User: The target is the DUF2703 domain-containing protein from the Terrabacteria group.

Target sequence: MEITFLYFEDCPSHEEALDRLREVLQEEGIESSIEMIRVETVEQAQDHCFVGSPTILVDGQDIISPSAGTRYGLACRVYALEDGRISPLPSREMIRRALRSALDHAHE

Starting minibinder: SAAILLMVLALLLFYRYFGRATIEYLVTKKEAREYIRLAKREARRLFKDRSNIRMRFRVRRVGGLYRFRAIIWRKGDAQ

A model of the two together, with the target as the first chain:
Amino acid sequence: MEITFLYFEDCPSHEEALDRLREVLQEEGIESSIEMIRVETVEQAQDHCFVGSPTILVDGQDIISPSAGTRYGLACRVYALEDGRISPLPSREMIRRALRSALDHAHE
Amino acid sequence: SAAILLMVLALLLFYRYFGRATIEYLVTKKEAREYIRLAKREARRLFKDRSNIRMRFRVRRVGGLYRFRAIIWRKGDAQ
């Protein structure tokens, strides 16, 4: 399992999101390291298909599929929570679901 | 377009949460104009008192596209 954390420094939510990711990894007993990618330019955002900060990839797949037509760029990303709230952070459940899904595919 | 509107709403949400937000994209000139128009319209719609809101837009041509930067911040805060 490969975990990638992409962020844009000017978006203040990424430190809390990283803490949340680490906590969920520990709760799930996953020992994977996290590849950290600091996205600094629009060119880098294009190269990484970066839709906004923070972005979490598990085995190359975004934990939440971006909306169709979402542009790549230096931006702050919002997450639509299951209860209808809009958050600057992915929920613990979003992260957990993605990690568990990747574990299930690894056992297939 | 719906994509430009969503980008604008994300900017304004982060402004509401943190008092500032920044974005930078490669866009067409038409898309930059639409973003600016929508940012002003949606800020008026979403915030009763716009006297504290500051916006700056910068556009620089890069080949066939434009590097477009938008910054929004609260009056009195560093930009």
């Amino acid at each position: 399992m490969e975990i990638t954390f992409l962020y844009f420094e000017d978006c203040p939510s990424h430190e809390e999101a990283l803490d949340r990711l680490r906590e969920v990894l520990q709760e799930e007993g996953i020992e994977s390291s996290i590849e950290m990618i600091r996205v600094e330019t629009v060119e880098q955002a294009q190269d990484h298909c970066f839709v906004g900060s923070p972005t979490i990839l598990v085995d190359g797949q975004d934990i939440i599929s971006p909306s169709a037509g979402t542009r790549y760029g230096l931006a702050c990303r919002v997450y639509a929570l299951e209860d209808g709230r809009i958050s600057p952070l992915p929920s613990r459940e979003m992260i957990r679901r993605a990690l568990r899904s990747a574990l299930d595919h690894a056992h297939e | 377009s719906a994509a430009i509107l969503l980008m604008v709403l994300a900017l304004l949400l982060f402004y509401r949460y943190f008092g500032r937000a920044t974005i930078e994209y490669l866009v067409t000139k038409k898309e930059a104009r639409e973003y600016i128009r929508l940012a002003k319209r949606e800020a008026r719609r979403l915030f009763k008192d716009r006297s504290n809101i500051r916006m700056r837009f910068r556009v620089r041509r890069v080949g066939g596209l434009y590097r477009f930067r938008a910054i929004i911040w609260r009056k009195g805060d560093a930009q």

Model: All structures and outcomes here are model predictions, not experimental measurements.

User: How do the binder mutations A3K and E24R fare in round 1?

Model: They rank far lower than the start, which remains the running best. In binder strand 1, Glu24 rests against target Val42 and Leu74. Arg24 keeps the backbone hydrogen bond with Leu74 and adds a salt bridge to target Asp10, but leaves Val42. In helix 1, Lys3 reaches target Gly69, while binder Phe14 loses target Arg77. The new contacts apparently don't compensate, though either mutation could be responsible.

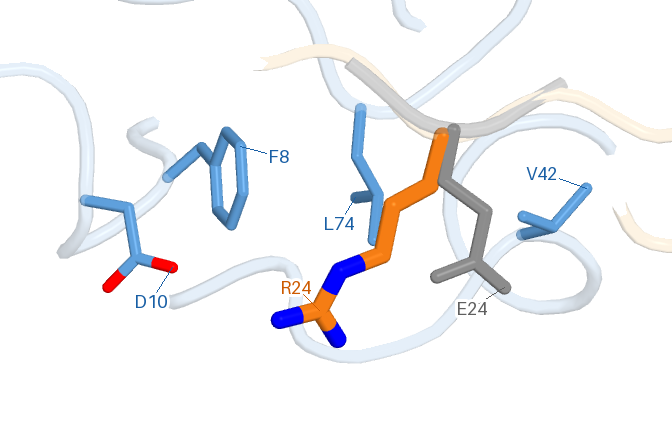
E24R beside target Phe8, Asp10, Val42 and Leu74, with the old side chain gray, the new one orange and target residues blue. Dashes in these pictures mark polar contacts in a single prediction; the text goes by what most predictions agree on, which may be fewer bonds.

User: What about Y17V with E31Q in round 2?

Model: Computed binding goes down sharply from the start. Binder Tyr17, in helix 1, lies against target Pro88, and Glu31, in helix 2, forms a salt bridge with target Arg71. Valine has less reach and glutamine no charge, so both contacts may suffer, but the variant has no reliable pose to confirm this.

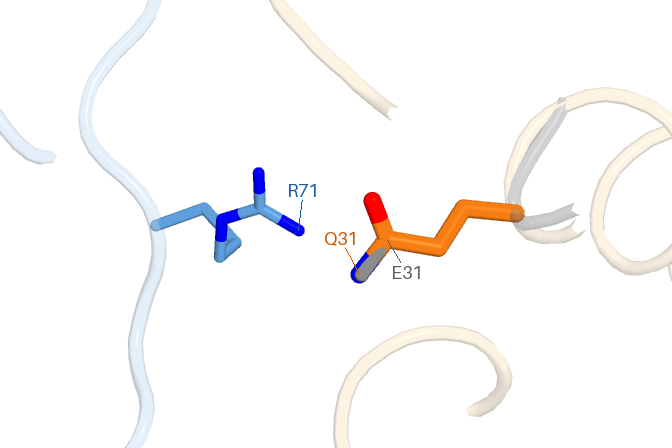
E31Q near target Arg71, with the variant laid onto the earlier design's pose.

User: Round 3 tries Y17N and E31D at the same positions.

Model: The calculation strongly disfavors this pair and cannot place the binder confidently. Asparagine lacks the ring that covers target Pro88, while aspartate keeps the charge for target Arg71 on a shorter side chain. Their effects can't be separated.

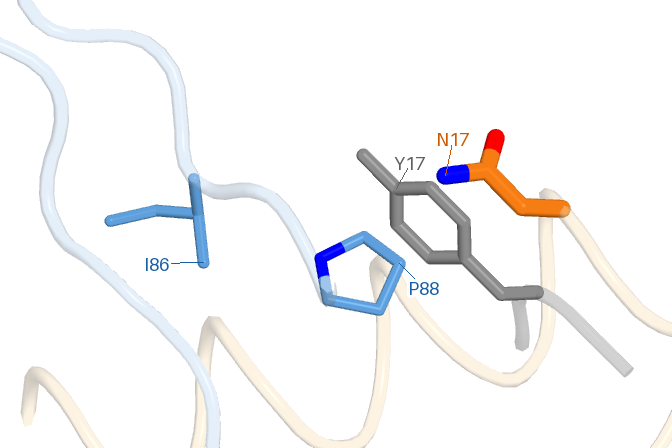
Y17N with target Ile86 and Pro88.

User: And Y17R with E31Q in round 4?

Model: This ranks far below the start, with no dependable pose. It puts a charge where tyrosine meets nonpolar target Pro88 and again neutralizes the partner of target Arg71. Either could be costly.

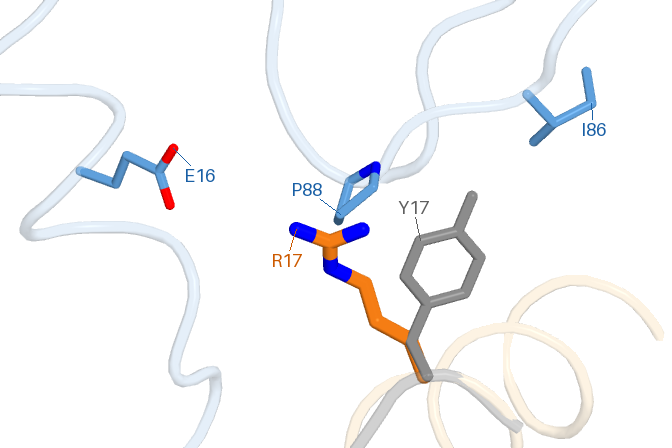
Y17R overlaid on the earlier pose, near target Glu16, Ile86 and Pro88.

User: What do E31P and R67K do in round 5?

Model: They are predicted to diminish binding greatly. Proline cannot form the salt bridge to target Arg71 and may distort binder helix 2. Arg67, in binder strand 3, only grazes target Val42, so lysine seems the milder change, but the new contacts are uncertain.

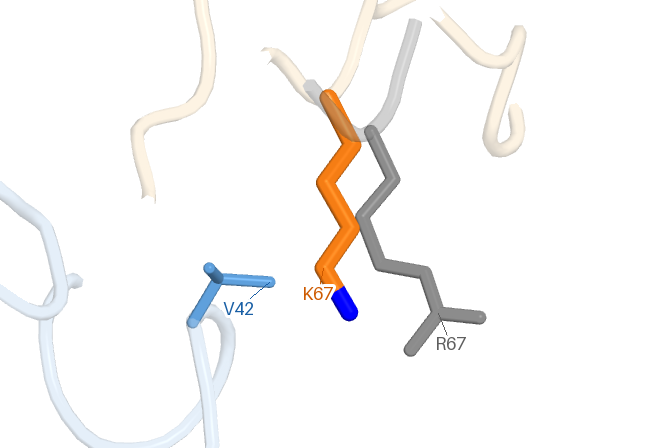
R67K near target Val42, superimposed on the earlier pose.

User: Round 6 pairs E24I with L26W.

Model: The pair ranks far lower than the start. Both original residues sit in binder strand 1 against target Val42, with backbone hydrogen bonds from Glu24 to target Leu74 and from Leu26 to target Arg71. Branched isoleucine or bulky tryptophan may upset this close fit, although no trustworthy pose emerges.

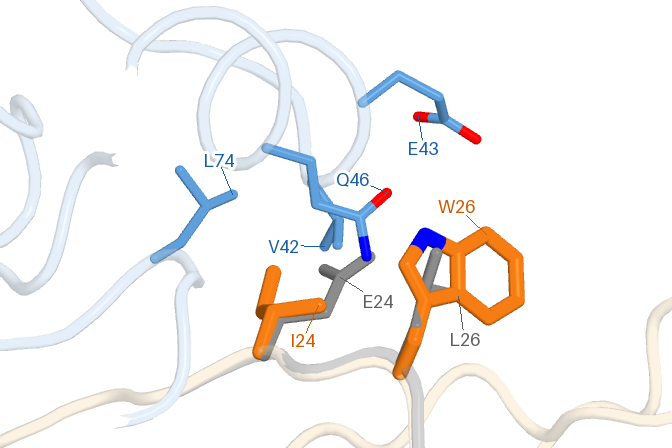
E24I and L26W with target Val42, Glu43, Gln46 and Leu74.

User: How about V27S and R67M in round 7?

Model: Computed binding drops steeply. Binder Val27, in strand 1, only brushes target Arg71, as binder Arg67 does target Val42, and the variant's placement is uncertain. Such marginal contacts don't explain the loss.

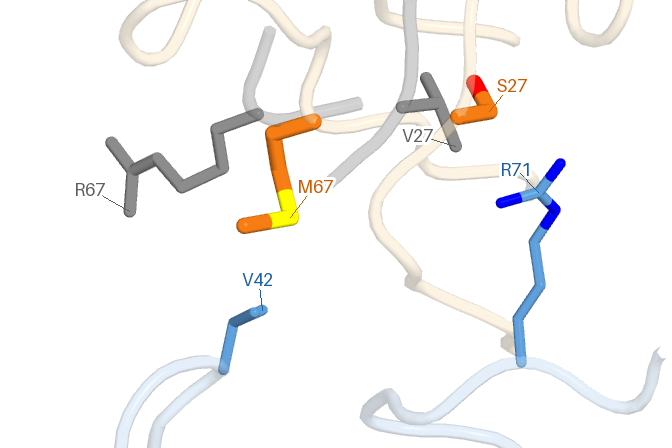
R67M and V27S with target Val42 and Arg71.

User: Round 8 brings A10F and L26Y.

Model: They are heavily disfavored by the calculation, so the start is still the running best. Binder Ala10, in helix 1, lightly touches target Cys76 and Val78, and binder Leu26 sits against target Val42. An aromatic ring may be too large at either site, but there is no reliable pose to check.

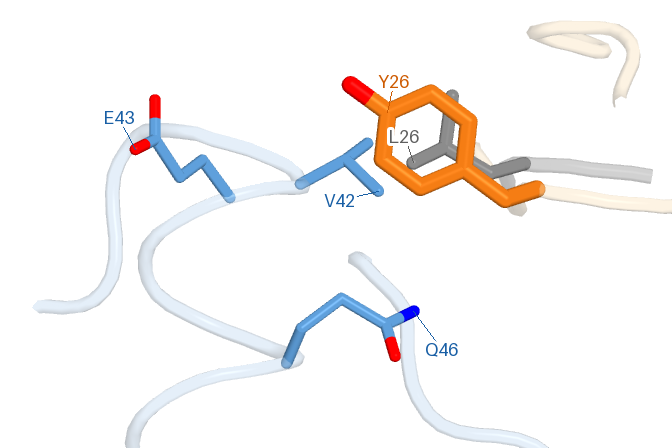
L26Y with target Val42, Glu43 and Gln46.

User: What happens with F14T and F18Y in round 9?

Model: Computed binding goes up, and both helix 1 mutations enter the running best. Phe14 lies across target Cys76, Arg77, Val78 and Pro88, whereas the smaller Thr14 meets Pro12 and Cys76. Tyr18 keeps the packing of Phe18 against target Pro12 and Pro88, adds Ser13 and hydrogen bonds to Glu16. Binder Arg20 also reaches target Pro12. The added hydroxyl, reduced crowding or both may account for the gain.

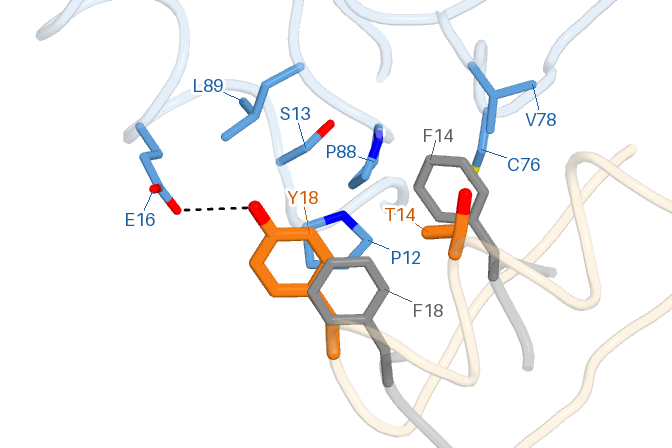
F14T and F18Y among target Pro12, Ser13, Glu16, Cys76, Val78, Pro88 and Leu89.

User: Round 10 adds R20F and E31M to that design.

Model: The result ranks far lower, and neither is kept. In binder strand 1, Phe20 trades target Pro12 for the nonpolar Val78, Ile86 and Pro88, while Met31 cannot hold the salt bridge to target Arg71. The pose shifts: binder Tyr17 loses a hydrogen bond to the target Ile86 backbone, Leu26 leaves target Val42, and Arg67 loses a salt bridge to target Glu43. The new hydrophobic packing seems not to repay these losses.

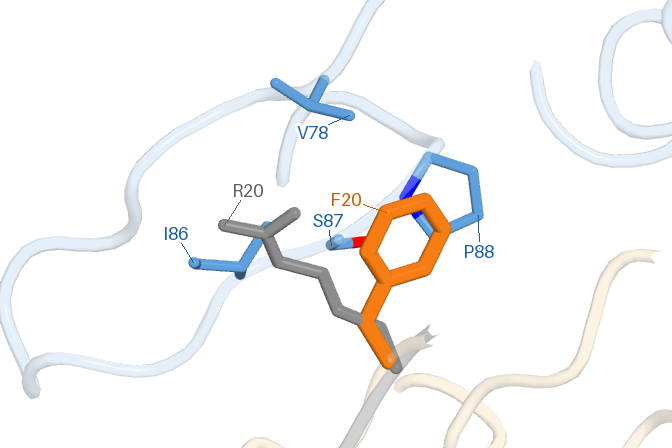
R20F with target Val78, Ile86, Ser87 and Pro88, the old binder laid onto the new pose.

User: What about L5Q and I23Q in round 11?

Model: They are predicted to boost binding, and both are carried forward. Binder position 5, in helix 1, has no stable target contact before or after. In strand 1, Gln23 meets target Ala75 as isoleucine does. Binder Ala3 gains target Arg71, but Ala10 loses target Val78, Thr14 loses target Pro12, and Tyr18 loses its hydrogen bond to target Glu16. These changes leave the improvement unexplained.

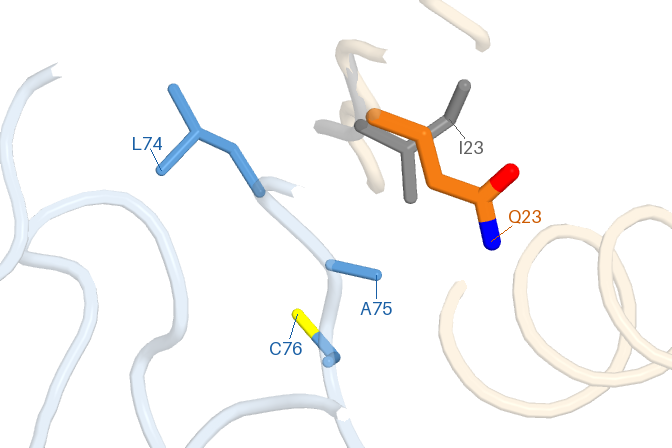
I23Q with target Leu74, Ala75 and Cys76.

User: Round 12 reverses charges with R44E and K75E.

Model: Computed binding is essentially unchanged, and the running best stays. Binder positions 44, in helix 2, and 75, in a loop, make no lasting target contact with either charge, which probably explains the tolerance.

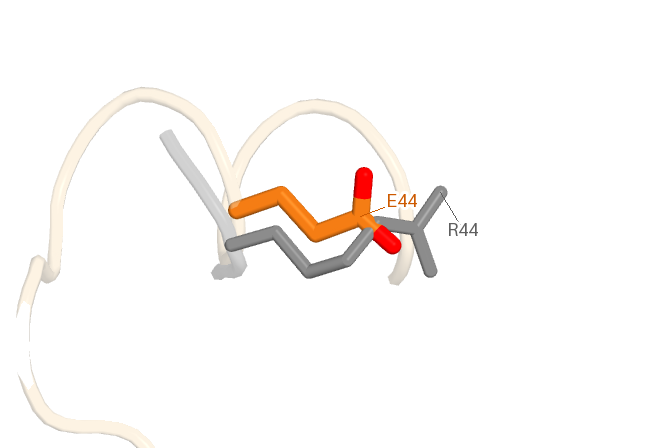
R44E, with no target residue close enough to draw.

User: And I4L with L26F in round 13?

Model: The calculation strongly disfavors them and finds no convincing pose. Binder Ile4, in helix 1, has no regular target partner, so suspicion falls on the ring replacing Leu26 beside target Val42. That fits the tryptophan and tyrosine variants, though none isolates position 26.

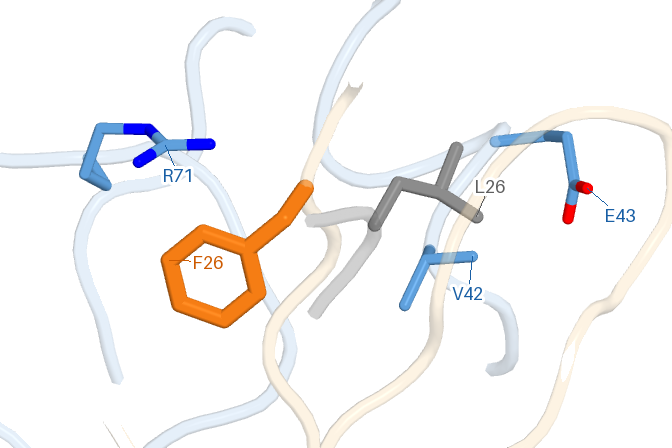
L26F placed on the earlier pose, near target Val42, Glu43 and Arg71.

User: How do Y18M and Q23F fare in round 14?

Model: They rank about level with the running best and are not adopted. Met18 keeps target Pro12 but gives up Ser13 and Pro88, while Phe23 touches target Cys76 as well as Ala75. Binder Ala3 moves from target Arg71 to Gly69, Met7 gains target Thr70, and Leu26 loses target Val42. Gains and losses may cancel.

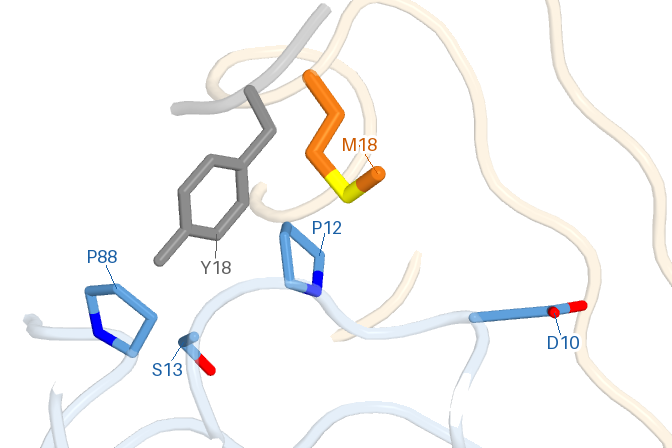
Y18M with target Asp10, Pro12, Ser13 and Pro88.

User: Round 15 tries Y25A and R69P.

Model: Computed binding falls far below the running best. Binder Tyr25, in strand 1, spreads over target Arg71, Tyr72, Gly73 and Ala75, whereas alanine merely skims Val42, Tyr72 and Gly73. Binder position 69 has no steady contact in either version, but proline could disrupt strand 3. The contact changes of round 11 also reverse. Losing the ring and disturbing the sheet are both plausible causes.

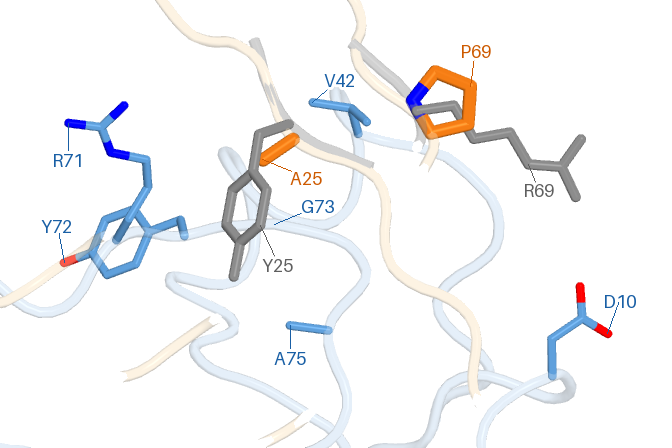
Y25A and R69P with target Asp10, Val42, Arg71, Tyr72, Gly73 and Ala75.

User: What do Y18D and E31D do in round 16?

Model: The ranking hardly moves, so the running best stands. Asp18 gives up the tyrosine's packing and only grazes target Pro12. Asp31 keeps the salt bridge to target Arg71, although binder Leu26 loses its backbone hydrogen bond to that residue. This suggests that position 18 is tolerant and that the shorter acid can serve here, despite round 3.

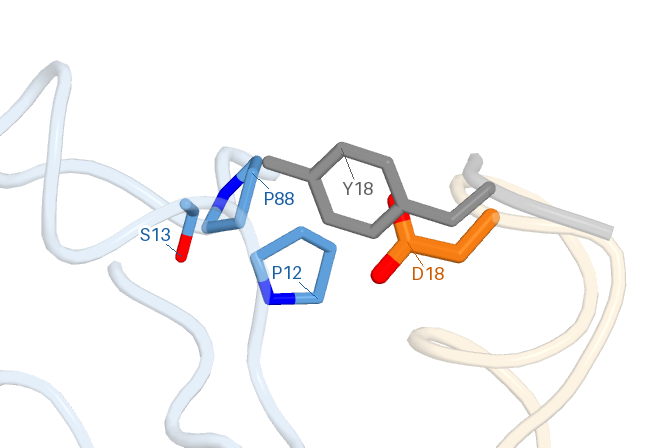
Y18D with target Pro12, Ser13 and Pro88.

User: Round 17 combines A10Y and L26F.

Model: This is predicted to diminish binding severely, and neither is kept. Binder Ala10 just touches target Cys76, and binder Leu26 lies against target Val42. As in round 8, rings at these positions may crowd the interface, but the pose is too uncertain to tell.

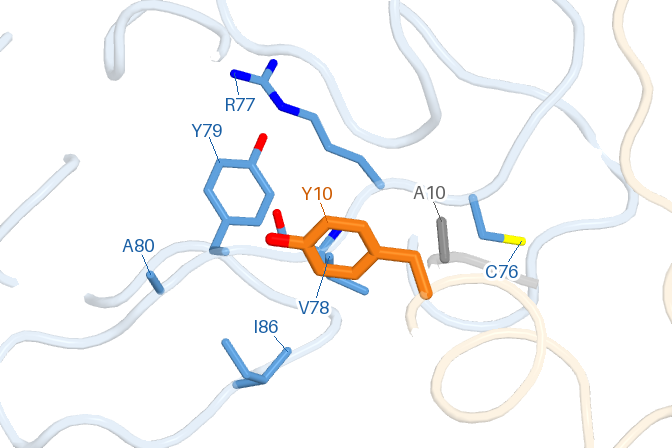
A10Y overlaid on the earlier pose, with target Cys76, Arg77, Val78, Tyr79, Ala80 and Ile86.

User: What about Y17Q and I71R in round 18?

Model: The calculation favors this pair, which joins the running best. Gln17 retains the contact with target Pro88, so a ring appears unnecessary there. Binder position 71, in strand 3, has no stable target contact as isoleucine or arginine. Binder Ala10 regains target Val78, Thr14 regains target Pro12, and Tyr18 again hydrogen bonds to target Glu16, while Ala3 leaves target Arg71. The same shifts accompany the drop in round 15, so they cannot alone explain the gain.

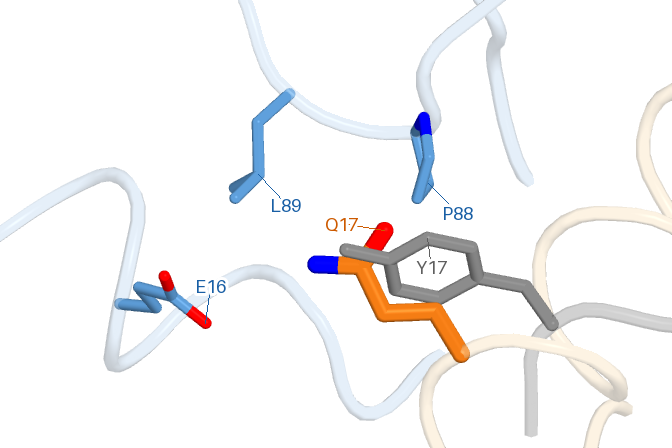
Y17Q with target Glu16, Pro88 and Leu89.

User: Which design is best overall?

Model: The round 18 design, carrying L5Q, F14T, Y17Q, F18Y, I23Q and I71R. It ranks far higher than the start, and its interface is predicted with confidence.

Final sequence: SAAIQLMVLALLLTYRQYGRATQEYLVTKKEAREYIRLAKREARRLFKDRSNIRMRFRVRRVGGLYRFRARIWRKGDAQ

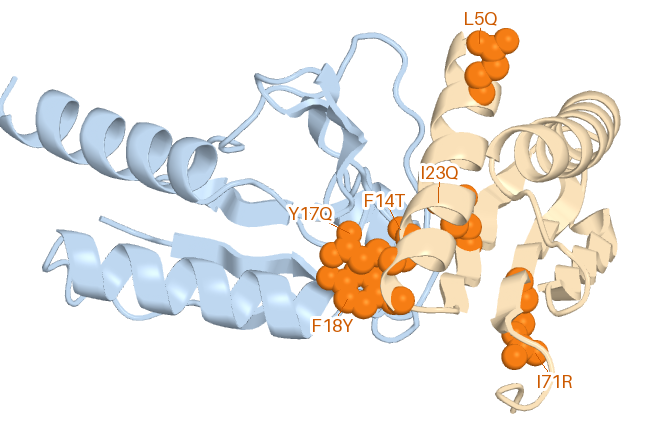
The final complex, with the target pale blue, the binder pale orange and side chains that differ from the start as orange spheres.

User: What does this target want from a binder?

Model: The predictions favor an interface carried by binder strand 1 and helix 1. Along the strand, Gln23 hydrogen bonds to the backbone of target Cys76, Glu24 pairs backbones with target Leu74, Tyr25 lays its ring over the target loop from Arg71 to Ala75, and Leu26 offers target Val42 a medium-sized aliphatic side chain. Binder Arg20 meets target Pro12, and Thr22 meets target Phe8 and Asp10.

On the helix, they favor small residues at 10 and 14 beside target Cys76, nonpolar Leu13 against target Val78 and Ile86, and Gln17 on target Pro88. Tyr18 reaches target Glu16 but appears replaceable. Salt bridges complete the modelled interface, from an acid at binder position 31 to target Arg71 and from binder Arg69 to target Asp10.

The predictions disfavor variants with aromatics at binder positions 10, 20 or 26, an uncharged residue at 31, arginine or isoleucine at 24, alanine at 25 with proline at 69, or serine at 27 with methionine at 67. Because the mutations come in pairs, each single-position preference remains an inference.